Biochemist: The target is a VRR-NUC domain from Eubacteriales: MAKTPEGKFQEQVIKYLKSLNNCWYVKIWGGGFMKSGIPDILCCIGGKFIAVELKAEGGKPSALQEYNIEKINKCGGLGYILYPNQFEQFKKEIESYDS

The starting nanobody, numbered sequentially rather than by an antibody scheme, is: QVQLVESGGGLVRTGGSLRLSCAASGSVSRNSIFKWYRQAPGLQREWIATILNPFYIRYASSVEGRFTGSRENEETVYLYLNNLEPEDTAVYYCEVFVSGSFESYWGQGTQVTVSS

Modelled complex:
């Protein structure tokens, strides 16, 4: 059960992603993986690579999280550092990729 | 091919404010990344802000709290300079990285001069 503000936001985002027609997603869990600072959620939506780093209000991304999101954008994907007050605008953008 | 034009520089007294703009012409997209830099005479160019998209803007610690960036649209970003000090005197540059060409493009800069 997610009881933190960030965990509650994550549940909202996952519920939204499950509702999409053409979305594959994976939630990145902590552990000994090859890269540090991998975004919380990786998606393929309508053929577009989309990566989302989630933050609760007042939270700050680490330098490595920022670097990874910036790199994803540079490579032609859509990288997001996303706060709860931006969720409605995020959904509008994602609708353009979901068919 | 992308061309950038900075504007909005000028002479202001200590404590004053300015709005700088950076306008791109040519092919940019919403995942293009704009950055602001400044260079004072005789010093190395200093990164001051990254405008990733409307959702996230990162600042150098030297300007955080005083400078605010924004992205108007895919082609235009602003930098609001508040509580200016003489040490902020520099030529301010913007850069855009365009993922389609995998290239960075730079403007010619706009001069900001802060008098005592």
């Amino acid at each position: 059960m997610a009881k933190t503000p960030e965990g509650k936001f994550q549940e909202q985002v996952i519920k939204y992603l499950k509702s999409l027609n053409n979305c594959w997603y994976v939630k990145i869990w902590g552990g000994g993986f090859m890269k540090s600072g991998i975004p919380d959620i990786l998606c393929c939506i309508g053929g577009k690579f989309i990566a989302v780093e989630l933050k609760a209000e007042g939270g700050k991304p680490s330098a490595l999280q920022e670097y990874n999101i910036e790199k994803i954008n540079k490579c032609g994907g859509l990288g997001y550092i996303l706060y709860p007050n931006q969720f409605e605008q995020f959904k509008k953008e994602i609708e353009s990729y979901d068919s | 091919q992308v061309q950038l034009v900075e504007s909005g520089g000028g002479l202001v007294r200590t404590g004053g404010s300015l709005r700088l703009s950076c306008a791109a012409s040519g092919s940019v997209s919403r995942n293009s990344i704009f950055k602001w830099y400044r260079q004072a005479p005789g010093l190395q160019r200093e990164w001051i802000a990254t405008i990733l998209n409307p959702f996230y803007i990162r600042y150098a610690s030297s300007v955080e709290g005083r400078f605010t960036g924004s992205r108007e649209n895919e082609e235009t970003v602003y930098l609001y300079l508040n509580n200016l000090e003489p040490e902020d005197t520099a030529v301010y540059y913007c850069e855009v990285f365009v993922s389609g060409s995998f290239e960075s493009y730079w403007g010619q800069g706009t001069q900001v001069t802060v008098s005592s």

Structural biologist: All the structures and changes in binding we discuss are predictions, not measurements.

Biochemist: The first mutant is S99I, in the nanobody's CDR3, where the serine rests against target K74. What happens?

Structural biologist: It is expected to hurt badly. No reliable binding pose emerges, so contacts cannot tell us why. Isoleucine's branching near the backbone may be awkward here.

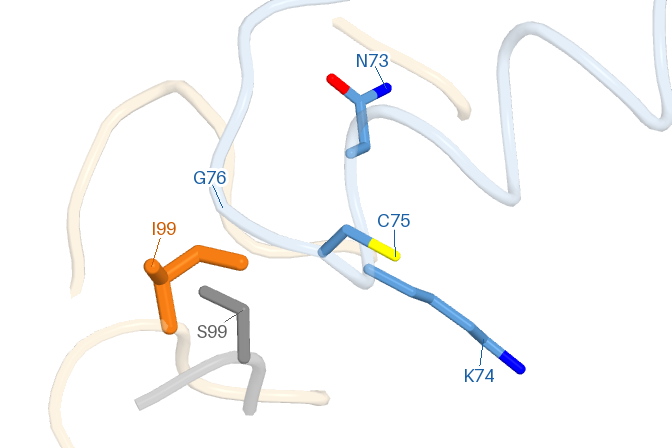
S99I near target N73, K74, C75 and G76, with the old side chain gray, the new one orange and target residues blue. Only one of the repeated predictions is pictured each time, with dashes for its possible hydrogen bonds; the text follows the consensus of the predictions, so the two can differ.

Biochemist: And S99Y, replacing that same serine beside target K74?

Structural biologist: That is predicted to be neutral, so serine stays. Tyrosine keeps the K74 contact and reaches target C75 and G76. There seems to be room for a ring, but little reward.

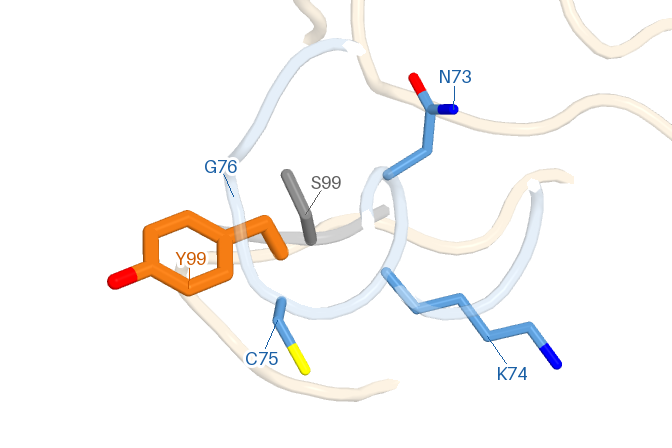
S99Y with target N73, K74, C75 and G76.

Biochemist: What about F55L in CDR2? The phenylalanine lies against target Y80, Q86, Q89 and E93, and its backbone hydrogen-bonds to Q86.

Structural biologist: Predicted affinity rises sharply, and this mutant becomes the parent. Leucine keeps the backbone bond and the contacts with Y80, Q86 and Q89, trading E93 for F90. Binder R30 and N31 also gain hydrogen bonds, to target E93 and N73. The smaller hydrophobic side chain probably seats better, letting neighboring loops settle.

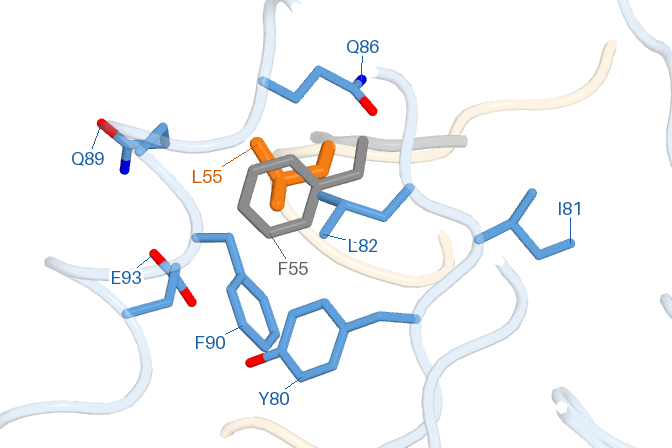
F55L with target Y80, Q86, Q89, F90 and E93.

Biochemist: Next is N31L, in CDR1. The asparagine touches target N73 and G76, bonds to N73 through its backbone, and hydrogen-bonds to the backbone of G76 and G77.

Structural biologist: It is predicted to be strongly deleterious, and the complex cannot be modelled with confidence. Leucine is similar in size but lacks the amide, so it presumably leaves that target loop without a hydrogen-bonding partner.

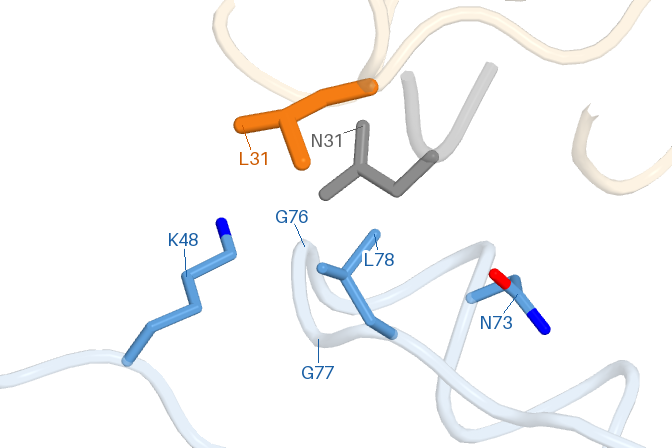
N31L with target N73, G76, G77 and L78.

Biochemist: Back in CDR2, Y56 contacts target P61 and I81 and hydrogen-bonds to E66. How does Y56S fare?

Structural biologist: Predicted affinity hardly moves, and the parent stands. Serine gives up those contacts but hydrogen-bonds to the backbone of target I81, which may compensate for losing the ring.

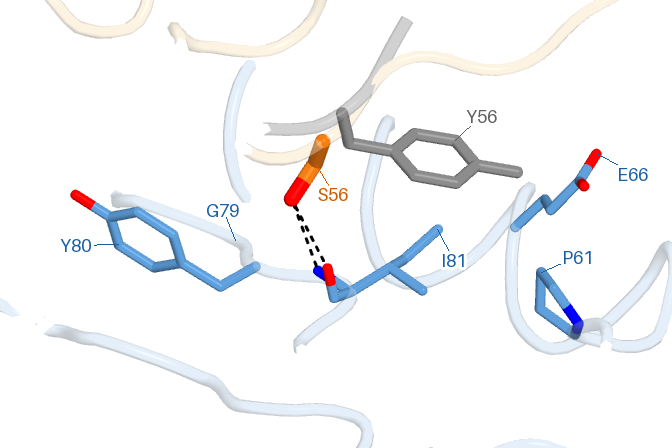
Y56S with target P61, E66 and I81.

Biochemist: K35, in CDR1, forms a salt bridge with target E70. What does K35R do?

Structural biologist: Computed affinity falls steeply. The bridge disappears, and arginine's positive charge sits near target K74. Binder I33 also loses contact with E70. Charge alone seems insufficient: the longer, broader side chain apparently puts it in the wrong place.

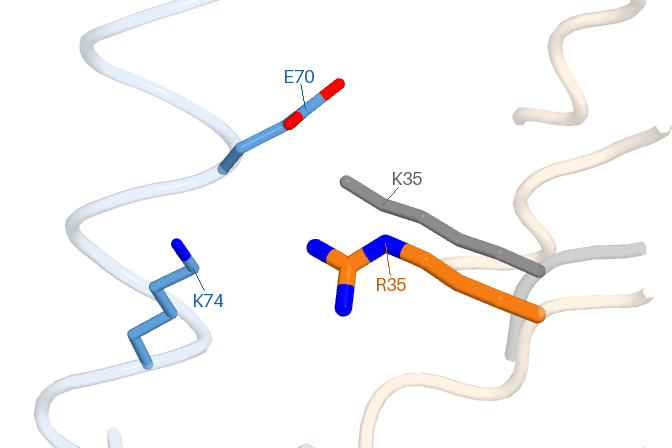
K35R with target E70 and K74.

Biochemist: How about P54D, where the CDR2 proline leans on target E93?

Structural biologist: Expect it to hurt considerably. Aspartate puts a negative charge beside E93, so repulsion is a likely cause. Losing proline's rigidity could also matter.

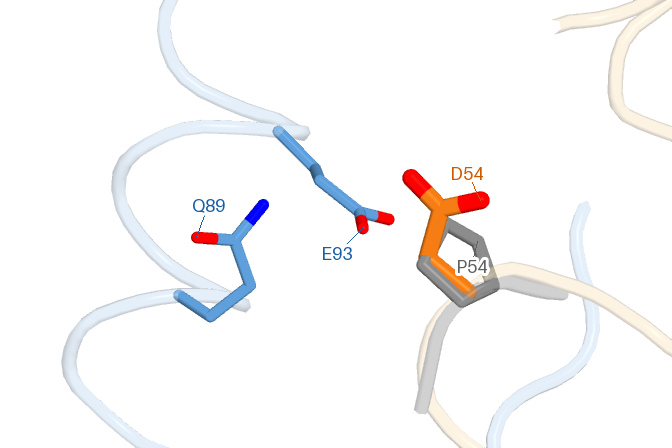
P54D with target Q89 and E93.

Biochemist: Now L55G. The parent's leucine nestles among target Y80, Q86, Q89 and F90, with its backbone bonded to Q86.

Structural biologist: The prediction is strongly deleterious. Glycine only grazes Q86, and the backbone bond is gone. Without a side chain, it probably leaves the patch unfilled and the loop looser.

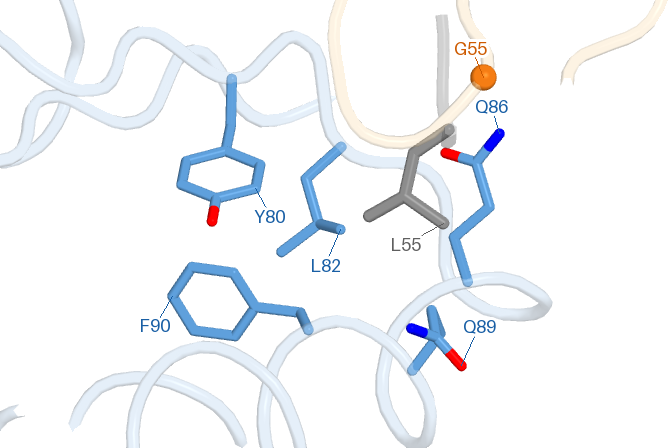
L55G with target Y80, Q86, Q89 and F90.

Biochemist: And L55N, putting an amide in place of the leucine on that Y80 and F90 patch?

Structural biologist: Again, predicted affinity drops a long way. Asparagine makes just a faint contact with target Q86, and binder N53 loses its bond to the target G79 backbone. Since asparagine is roughly leucine's size, the site appears to need hydrophobic character as well as volume.

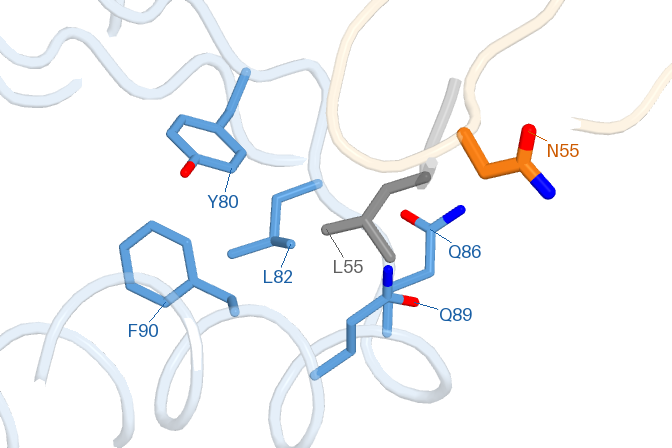
L55N with target Y80, Q86, Q89 and F90.

Biochemist: What of Y56N? The tyrosine still touches target P61 and I81 and bonds to E66.

Structural biologist: This is predicted to be beneficial, making F55L/Y56N the parent. Asparagine hydrogen-bonds to the I81 backbone, as serine does, but also packs against I81. Doing both may explain why it improves on tyrosine while serine only matches it.

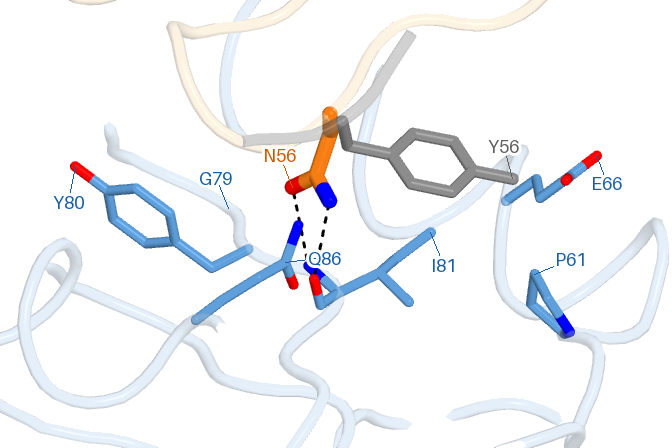
Y56N with target P61, E66, Y80 and I81.

Biochemist: In this parent, R58 of CDR2 only brushes target E66 and E70. What comes of R58K?

Structural biologist: It is predicted to be neutral, so arginine remains. Lysine lies against E66 and forms a salt bridge with it, yet brings no clear gain. Perhaps the pair barely repays the cost of shedding water.

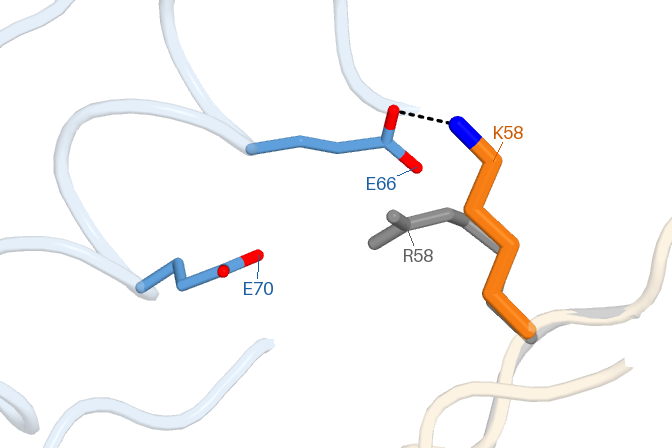
R58K with target E66 and E70.

Biochemist: Then N56F, replacing the asparagine that touches target I81 and bonds to its backbone?

Structural biologist: That substitution is expected to hurt severely. Phenylalanine contacts target E66 and I81 but makes no hydrogen bond. Tyrosine, serine and asparagine each make one, which suggests this position needs a polar group more than a particular size.

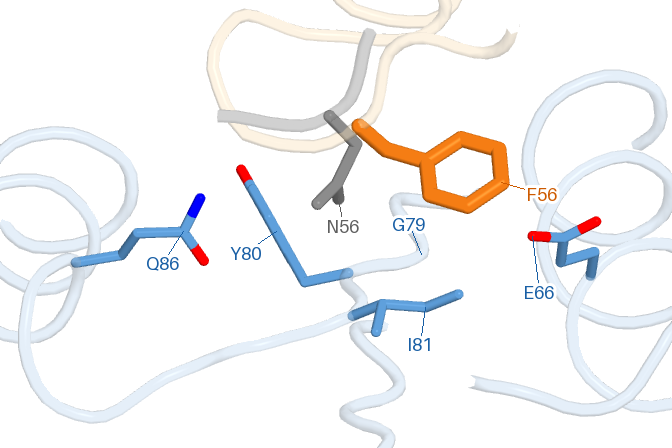
N56F with target E66, Y80 and I81.

Biochemist: L52, also in CDR2, rests on target N73. What is the result for L52K?

Structural biologist: Predicted affinity plunges, with no trustworthy pose to inspect. One possibility is that lysine brings a charge into a snug spot better suited to a hydrocarbon side chain.

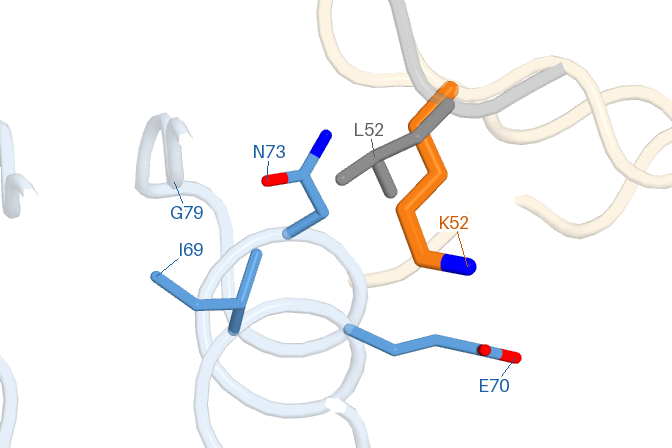
L52K laid onto the parent's pose, with target I69, E70, N73 and G79.

Biochemist: And L52V, for the same leucine against target N73?

Structural biologist: It is expected to hurt, though less than lysine. Valine scarcely reaches target I69, N73 and G79. It keeps the hydrophobic character but is probably too short to pack well.

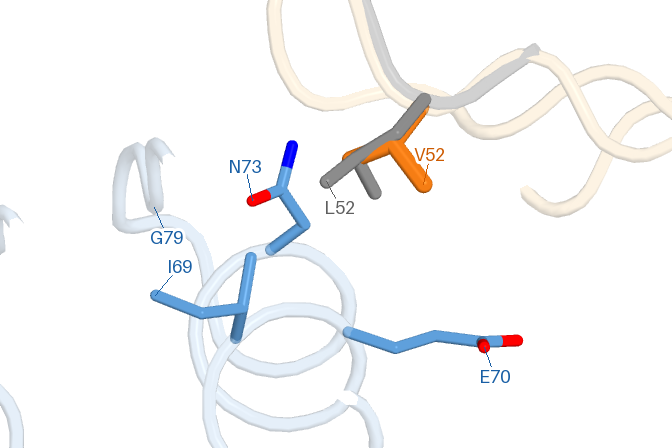
L52V with target I69, N73 and G79.

Biochemist: What about K35D, at the lysine paired with target E70?

Structural biologist: Modelled affinity falls, although less than with arginine. Aspartate has no lasting target contact. Binder R58 picks up a salt bridge to E70, apparently without making up the loss. Both substitutions here break the bridge from position 35, which points to its value.

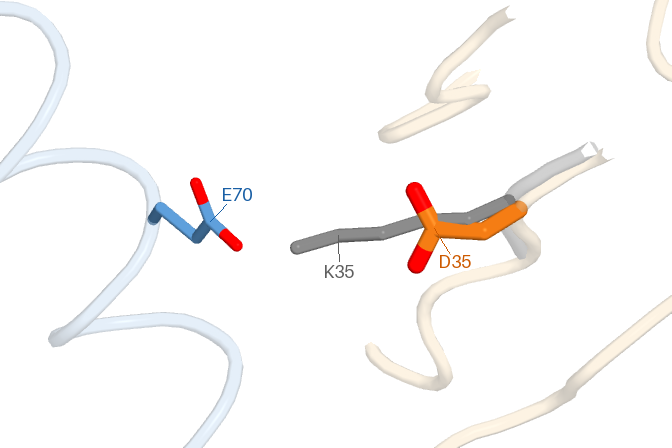
K35D with target E70.

Biochemist: How does S99R do, replacing the CDR3 serine against target K74?

Structural biologist: It is predicted to be highly deleterious, and no dependable pose results. Repulsion from K74 is plausible. Bulk alone is an unlikely cause, given that tyrosine is tolerated, and charge cannot explain the isoleucine result.

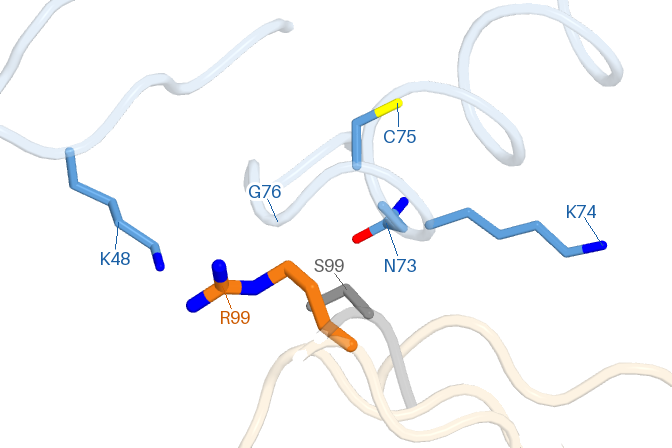
S99R with target K48, N73, K74 and G76.

Biochemist: Which design comes out best overall?

Structural biologist: F55L/Y56N, which has a confidently modelled interface and is predicted to bind far better than the starting nanobody: QVQLVESGGGLVRTGGSLRLSCAASGSVSRNSIFKWYRQAPGLQREWIATILNPLNIRYASSVEGRFTGSRENEETVYLYLNNLEPEDTAVYYCEVFVSGSFESYWGQGTQVTVSS

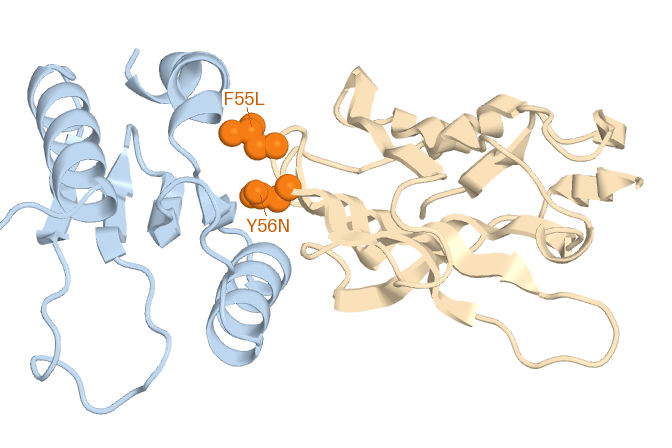
The final complex, with the target pale blue, the binder pale orange and the substituted side chains L55 and N56 as orange spheres.

Biochemist: So what does this target want from a binder?

Structural biologist: In CDR2, the predictions favor leucine at 55 against target Y80 and F90, and a compact amide at 56 that both touches I81 and bonds to its backbone. They favor keeping L52 against target N73 and P54 against E93. In CDR1, they favor N31 for hydrogen bonds to target N73 and G76, and lysine specifically at 35 to pair with E70.

Binder R30, I33, N53, F97 and F102 also make contacts, but no substitution tests their importance. Position 58 accepts arginine or lysine, and 99 accepts serine or tyrosine.

The predictions argue against glycine or a polar side chain at 55, a purely hydrophobic residue at 31 or 56, a shorter or charged one at 52, and isoleucine at 99. They also disfavor bringing negative charge toward target E93 or positive charge toward target K74.